# Side-chain substitutions in a nanobody against a Cupriavidus LprI-domain protein

The target is the lysozyme inhibitor LprI N-terminal domain-containing protein from Cupriavidus.

Target sequence: MTRIVRIALHTLASASLMFLSTAHATDIDCDPSATAANATQAQRLICESALFSMGYQRIYADQQRLLKARAITDADIAAFRKKRDRCDSASCLDTVFREWNAFASRARVP

Starting nanobody, numbered sequentially along the chain: ELQLVESGGGLVQAGGSLTVSCAASGFTQSVYNMGWSRQAPGKERELVAMIGVSWMTNYADTVEGRFTISRDNAKNTLYLQMNSLKPEDTAMYYCVAERHVLIRASYYPTLYWGQGTQVTVSG

In silico complex, binder last:
Amino acid sequence: MTRIVRIALHTLASASLMFLSTAHATDIDCDPSATAANATQAQRLICESALFSMGYQRIYADQQRLLKARAITDADIAAFRKKRDRCDSASCLDTVFREWNAFASRARVP
Amino acid sequence: ELQLVESGGGLVQAGGSLTVSCAASGFTQSVYNMGWSRQAPGKERELVAMIGVSWMTNYADTVEGRFTISRDNAKNTLYLQMNSLKPEDTAMYYCVAERHVLIRASYYPTLYWGQGTQVTVSG
């Protein structure tokens, strides 16, 4: 079996066009070619499972909508992410997601 | 051998309801995350609903409030109840099973899927 390792050499543009470093995809980068060295267990589960990936995509979208409507705060999102990132099992992550959905349901009701 | 067989698709008028089923054989579905995906003509396949081993459910935004996923582990059968159907729901619907894998940085869950059942919403 012949393995071909290809190193793409690209000439950098001389203009300083790339000052921004904002990876604005979301707070989780699921690209397997990106740096996965610092990914938590919870982040790997979210990227690798259809269940948790779908669940988090919905939570993230709800968080942005509720934040824009001022039904939640940045502190609420930060507290959720802290709990999420402490999970080291599917059961823990399931609990964190369920707790958020209950909280978001109450925040939506006037 | 692992097999997923969908049934219950058909023609339905807009605003109508339909339930599709997925019979699993060759494995016990209770230890898998189960779900539904769909592919409309000319579109990419999309996840519609997932139900976990823990019974947690997740839905795509486009079906939230109209579709209900459920599982009957004793019958090894998965259901999708579809209400308030729209022409945009016209697609081939596939049952999917996801083996839940806890931890590896470069490991992805294996998805199994069936042959699909056609749902056509007229109007």
């Amino acid at each position: 079996m012949t393995r071909i390792v290809r190193i793409a050499l690209h000439t950098l543009a001389s203009a300083s066009l790339m000052f921004l470093s904002t990876a604005h995809a979301t707070d989780i980068d699921c690209d397997p070619s990106a740096t996965a060295a610092n990914a938590t267990q919870a982040q790997r589960l979210i990227c690798e499972s259809a269940l948790f990936s779908m669940g988090y995509q919905r939570i993230y979208a709800d968080q942005q909508r509720l934040l824009k409507a001022r039904a939640i705060t940045d502190a609420d999102i930060a507290a959720f992410r802290k709990k999420r990132d402490r999970c080291d099992s599917a059961s823990c992550l399931d609990t964190v997601f369920r707790e958020w959905n209950a909280f978001a349901s109450r925040a939506r009701v006037p | 051998e692992l097999q997923l067989v969908e049934s219950g698709g058909g023609l339905v008028q807009a605003g109508g309801s339909l339930t599709v089923s997925c019979a699993a054989s060759g494995f016990t579905q209770s230890v898998y995350n189960m779900g539904w995906s769909r592919q409309a003509p000319g579109k990419e396949r999309e996840l519609v609903a997932m139900i976990g081993v823990s019974w947690m459910t997740n839905y795509a935004d486009t079906v939230e409030g109209r579709f209900t996923i459920s599982r009957d582990n004793a019958k090894n059968t998965l259901y999708l109840q579809m209400n308030s159907l729209k022409p945009e729901d016209t697609a081939m619907y596939y049952c999917v099973a996801e083996r839940h894998v806890l931890i590896r940085a470069s490991y992805y869950p294996t998805l199994y899927w069936g042959q699909g059942t056609q749902v056509t919403v007229s109007g």

All structures and binding effects described here are computed predictions rather than measurements.

1. Problem: What does Asn33Phe/His100Ile do to the starting nanobody? Solution: Predicted affinity falls sharply, so the start remains the baseline. The binder's Asn33, in CDR1, rests against target Leu51, and its His100, in CDR3, against target Phe52 and Ala90. The mutant cannot be placed reliably. A phenyl ring may be too bulky at position 33, but either substitution could be responsible.

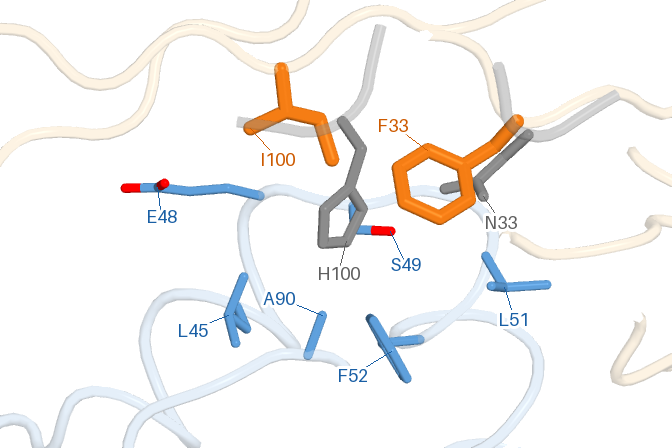
Asn33Phe/His100Ile near target Leu51, Phe52 and Ala90, with old side chains gray, new ones orange and target residues blue. Throughout, dashed lines are the polar contacts of just the one model drawn; only those that persist from model to model count as bonds in the text.

2. Problem: How does Tyr107Gln/Leu111Tyr, in CDR3, compare? Solution: Predicted affinity is about the same, and the baseline stays. Binder position 107 only grazes target Glu48 with either side chain. Where Leu111 brushed target Ala50, Tyr111 lies against it and hydrogen bonds to the backbone of Glu48 and Ala50. The binder's Glu98 loses its bond to the target's Leu51 backbone, which may cancel that gain.

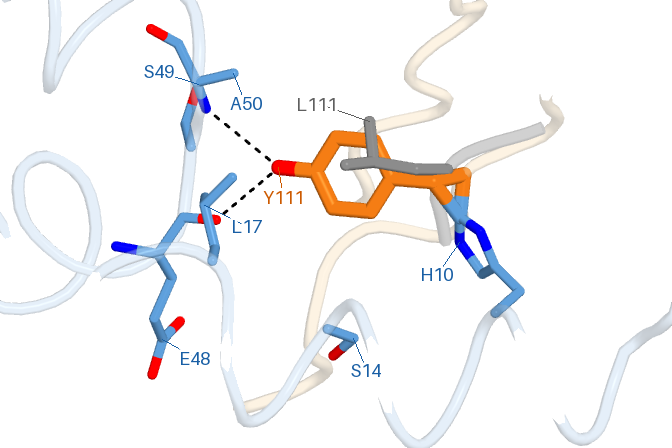
Leu111Tyr beside target Glu48, Ser49 and Ala50.

3. Problem: Does Ala105Lys, in CDR3, make a difference? Solution: The calculation is essentially indifferent, and the substitution is not kept. Neither side chain holds a lasting contact with the target, so the added positive charge probably has no partner.

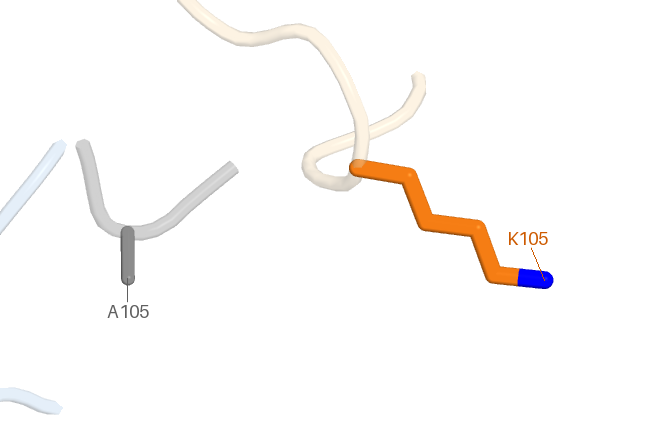
Ala105Lys, with no target residue near enough to draw.

4. Problem: What comes of Leu102Phe/Arg104Ser in the same loop? Solution: It is disfavored by the calculation and set aside. Neither original residue steadily touches the target, and the mutant has no dependable pose, so contacts do not explain the loss.

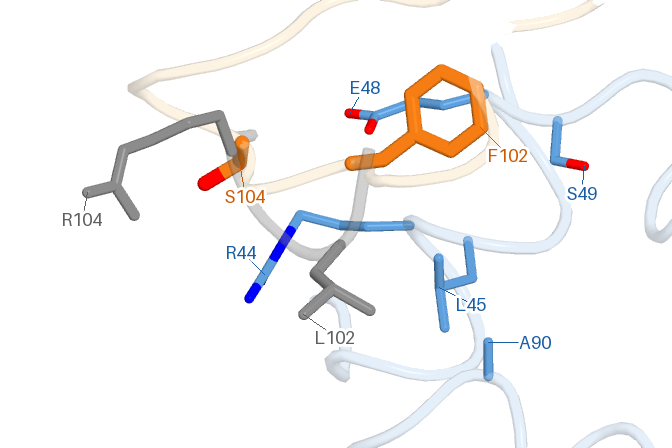
Leu102Phe/Arg104Ser with target Arg44, Leu45, Glu48 and Ala90.

5. Problem: What if Tyr108Phe removes a hydroxyl from CDR3? Solution: Predicted affinity holds roughly level, leaving the baseline in place. The binder's Tyr108 leans on target Glu48, whereas Phe108, in a shifted pose, has no steady partner. That contact appears to be worth little.

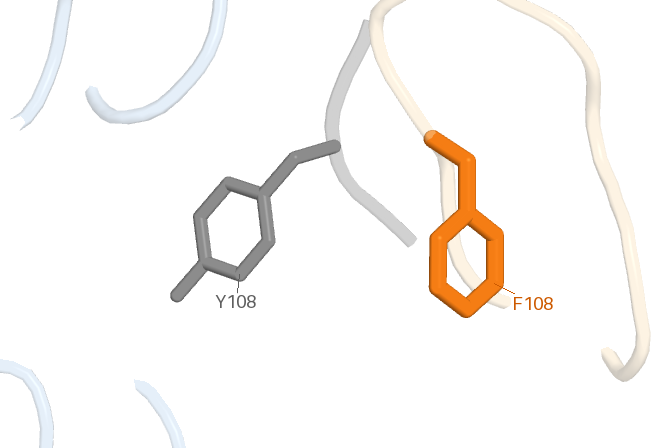
Tyr108Phe, with no target residue within drawing range.

6. Problem: How does Glu98Met, also in CDR3, fare? Solution: It is predicted to destabilize the complex severely and is discarded. The binder's Glu98 fits against target Ser49 and Ala50, hydrogen bonding to Ser49 and to the backbone of Ala50 and Leu51. A carboxylate suits this spot, where a helix begins and backbone NH groups typically need acceptors. Methionine is a poor acceptor, which likely explains why the mutant finds no convincing pose.

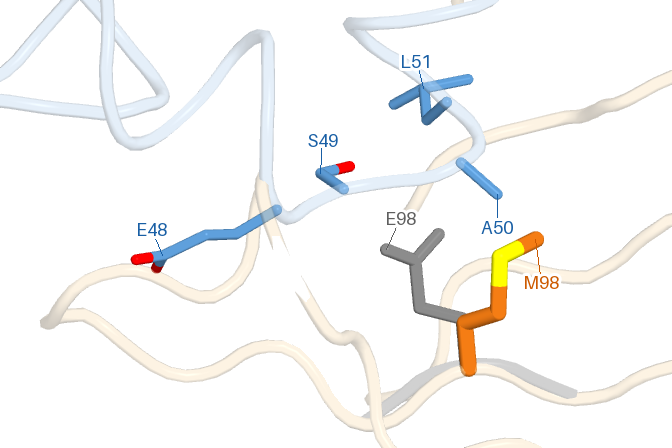
Glu98Met beside target Ser49, Ala50 and Leu51.

7. Problem: What is the effect of Glu98Ser/Leu102Asp? Solution: Predicted affinity drops steeply, and the baseline stands. Serine can hydrogen bond, but is probably too short to replace glutamate's links to target Ser49, Ala50 and Leu51. The binder's Leu102 has no stable contact to lose, and with the mutant's placement uncertain, the role of Asp102 is unknown.

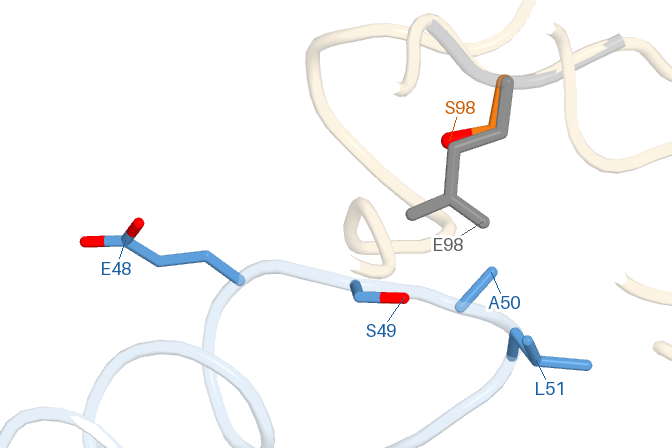
Glu98Ser with target Glu48, Ser49, Ala50 and Leu51.

8. Problem: And Ser54Ala/Glu98Ser? Solution: The calculation strongly disfavors this pair, which is dropped. In CDR2, the binder's Ser54 hydrogen bonds to target Asp94 and has a backbone hydrogen bond with target Arg98. Alanine lacks the hydroxyl, so the mutant may weaken two polar anchors at once, though it yields no trustworthy structure to confirm this.

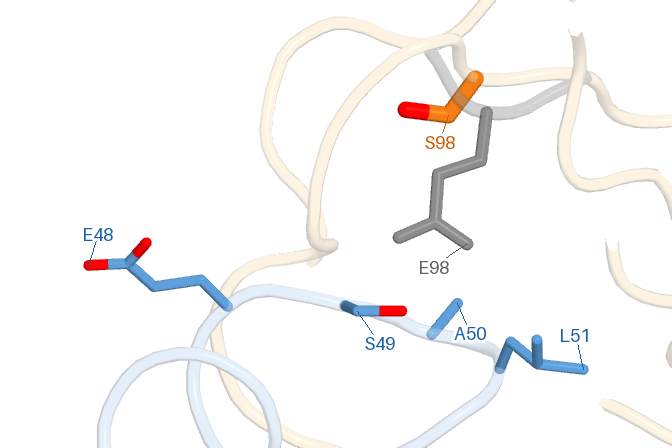
Glu98Ser near target residues Glu48 through Leu51.

9. Problem: Where does Glu98Tyr/Arg104Lys rank? Solution: Its predicted affinity is far below that of the baseline, which is retained. Lysine preserves the charge at binder position 104, which has no regular target contact. Suspicion therefore falls on Tyr98, a large neutral ring where glutamate bonded to target Ser49, Ala50 and Leu51. No clear binding mode emerges.

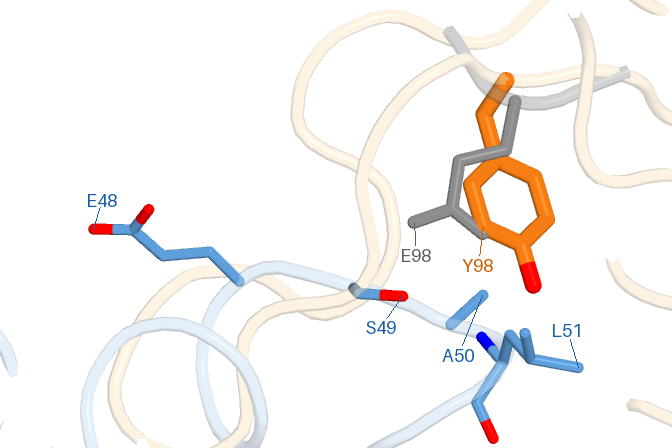
Glu98Tyr next to target Ser49, Ala50 and Leu51.

10. Problem: What does Asn58Phe do in CDR2? Solution: Predicted affinity rises sharply, and this mutant becomes the baseline. The binder's Asn58 touched target Met54 and Gly55 and hydrogen bonded to the Leu51 backbone. Phe58 gives up that bond but spreads across target Leu51, Met54, Gly55, Arg58 and Ile59. Glycine leaves room on this largely nonpolar helix face, and covering it with a ring plausibly outweighs two further losses: binder Ser54's backbone bond with target Arg98, and binder Met56's contact with target Phe52.

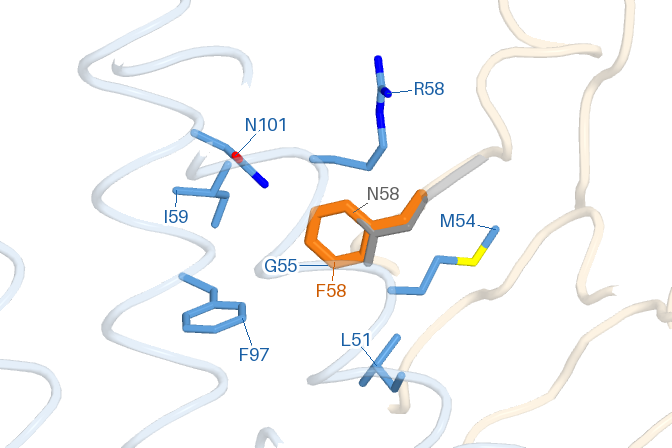
Asn58Phe among target Leu51, Met54, Gly55, Arg58 and Ile59.

11. Problem: How does Gly52Ala/Glu98Asp behave with Phe58 in place? Solution: It is predicted to destabilize the complex greatly and is not adopted. Aspartate keeps the charge but may fall short of target Ser49 and the neighboring backbone. The binder's Gly52, in CDR2, just skims target Leu51, so an added methyl could also crowd the interface. Without a reliable pose, both explanations remain open.

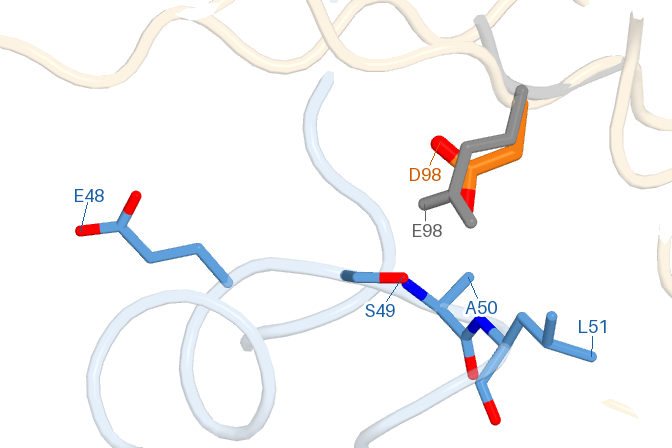
Glu98Asp alongside target Ser49, Ala50 and Leu51.

12. Problem: What follows from Trp55Gly/Pro109Ser, spanning CDR2 and CDR3? Solution: The calculation favors it, and both substitutions join the baseline. Binder position 55 has no steady contact before or after. Pro109 pressed on target Glu48, while Ser109 only brushes Glu48, Ser49 and Ala50. The pose shifts: binder His100 trades target Ala90 for Leu45 and Ser49, hydrogen bonding to the latter, and binder Ile103 leaves Leu45. More flexible loops may allow a better fit, but neither substitution can be credited alone.

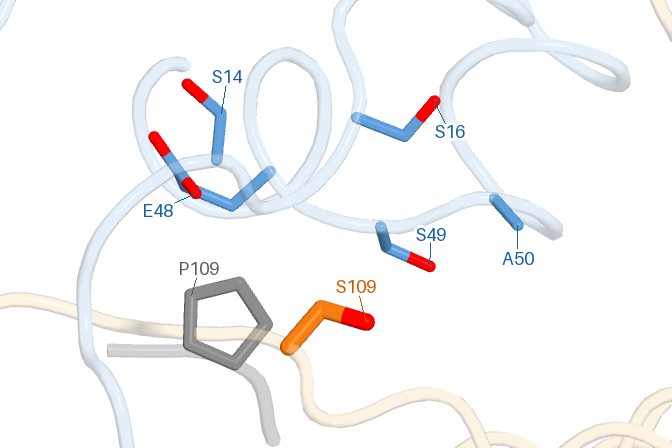
Pro109Ser near target Glu48, Ser49 and Ala50.

13. Problem: How does the complex respond to Phe58Gln/Thr110Trp? Solution: Predicted affinity falls a long way, so the baseline is kept. The binder's Phe58 now covers target Leu51, Met54, Gly55, Ile59 and Phe97, of which Gln58 retains only Met54 and Gly55. In CDR3, Trp110 reaches target Arg6, whereas threonine had no steady partner. As the pose moves, binder Met56 exchanges target Arg98 for Leu51 and Phe52. Lost aromatic packing is the likeliest cause, although it is not isolated here.

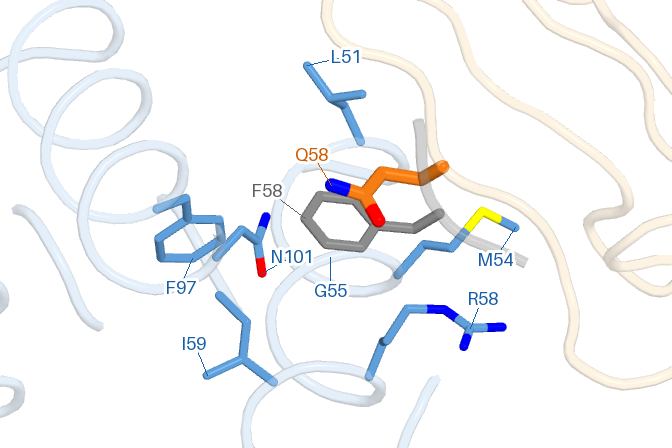
Phe58Gln with target Leu51, Met54, Gly55, Ile59 and Phe97.

14. Problem: What if Met50Phe/Phe58Met swaps two CDR2 side chains? Solution: The swap is heavily disfavored by the calculation and goes no further. The binder's Met50 nestles against target Ala50, Leu51 and Met54, adjoining the patch under Phe58. The mutant's position is unresolved, but a rigid ring may not fit at 50, and methionine may cover the patch at 58 less well.

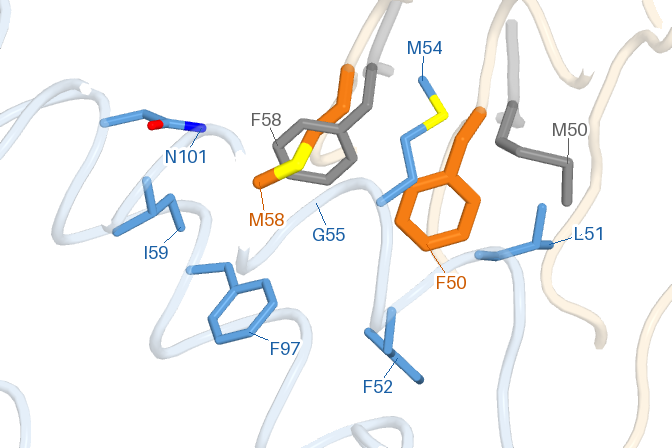
Met50Phe/Phe58Met amid target Leu51, Met54, Gly55 and Phe97.

15. Problem: Does Met56Leu/Tyr108Phe alter the picture? Solution: Predicted affinity hardly moves, and neither substitution is carried forward. In CDR2, the binder's Met56 spans target Asp94, Phe97 and Arg98, while Leu56 meets only Arg98. Binder position 108 goes from no steady contact to a glancing one with target Glu48. Both sites seem to tolerate conservative changes.

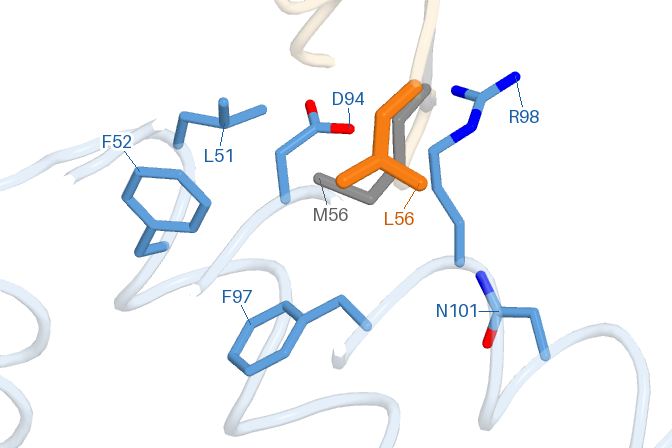
Met56Leu beside target Asp94, Phe97 and Arg98.

16. Problem: What about Leu102Asn/Tyr107Trp in CDR3? Solution: The calculation puts it about level with the baseline, which stays. The binder's Tyr107 now lies on target Gln41 and Leu45 and bonds to the Asp88 backbone. Trp107 does the same and adds Ser89, while Asn102 loses leucine's faint touch on Gln41. Binder Ser54 gains contact with target Arg98, and binder Tyr59 loses a backbone bond with target Arg58. These small changes may balance out.

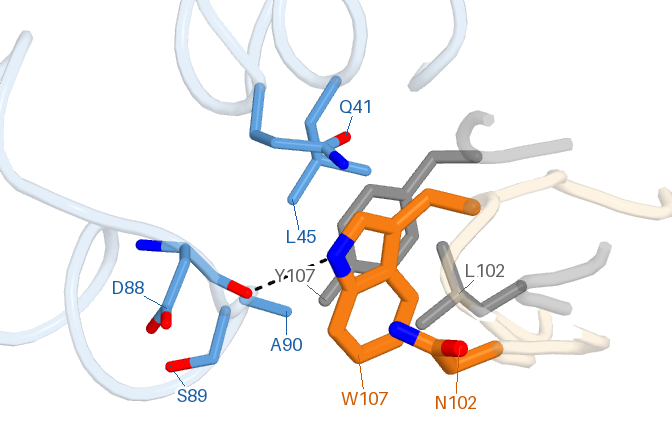
Leu102Asn/Tyr107Trp with target Gln41, Leu45, Asp88 and Ser89.

17. Problem: How does Gln29Phe/His100Leu compare? Solution: It is predicted to stabilize the complex and becomes the baseline. Binder position 29, in CDR1, has no lasting contact either way. Leu100 stays against target Ser49 and Phe52 but gives up histidine's Ser49 hydrogen bond and Leu45 contact. In the shifted pose, binder Met56 reaches target Leu51, binder Tyr107 reaches target Ala90, and binder Ser109 gains a backbone bond with target Glu48. The binder's Leu47 leaves target Ala50, and Tyr107 loses its bond to target Asp88. Leucine may suit the nonpolar Phe52 better, but its effect cannot be separated from that of Phe29.

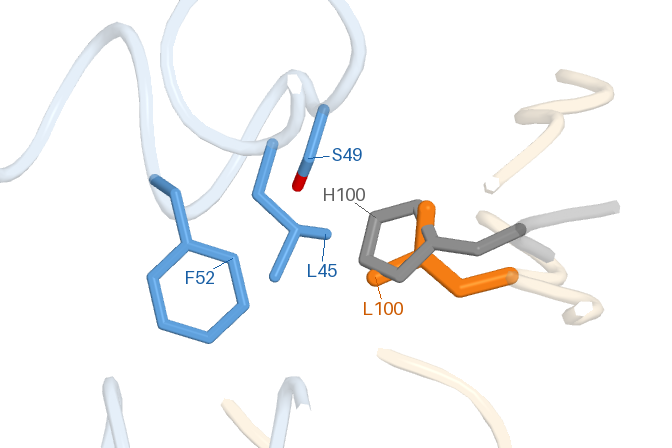
His100Leu near target Leu45, Ser49 and Phe52.

The best design overall carries Gln29Phe/Trp55Gly/Asn58Phe/His100Leu/Pro109Ser. Its interface is confidently modelled, and its predicted affinity is far above that of the start.

Final sequence: ELQLVESGGGLVQAGGSLTVSCAASGFTFSVYNMGWSRQAPGKERELVAMIGVSGMTFYADTVEGRFTISRDNAKNTLYLQMNSLKPEDTAMYYCVAERLVLIRASYYSTLYWGQGTQVTVSG

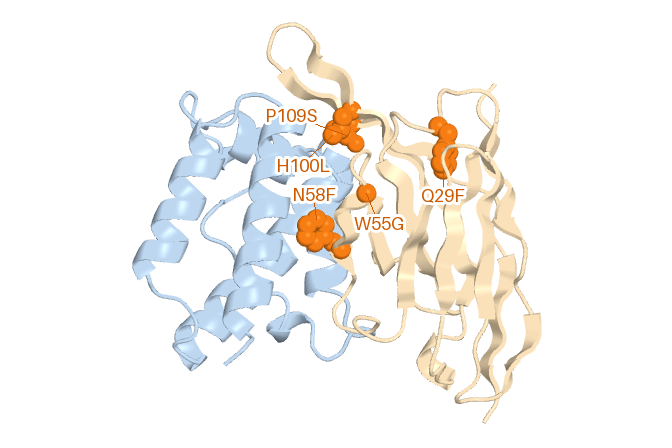
The final complex, with the target pale blue, the binder pale orange and side chains that differ from the start as orange spheres.

Against this target, the predictions favor two main anchors. One is glutamate at binder position 98, bonded to target Ser49 and the backbone of Ala50 and Leu51. The other is phenylalanine at binder position 58, covering the nonpolar surface around target Gly55.

Around these, the favored design sets flexible hydrophobic side chains at 50, 56 and 100 against the target's Leu51, Phe52, Met54 and Phe97, and an aromatic hydrogen-bond donor at 107 near target Gln41 and Leu45. Binder Ser54 bonds to target Asp94, and the framework's Asp61 and Glu64 form salt bridges with target Arg58, although no mutant tests those two acids.

The calculations argue most strongly against replacing binder Glu98 or removing the ring at 58. Added bulk at binder positions 33, 50 and 52 is also suspect, though seen only in double mutants. Loop residues outside the interface deserve care too, since changing 102 and 104 together can lower predicted affinity even where neither has a steady contact to lose.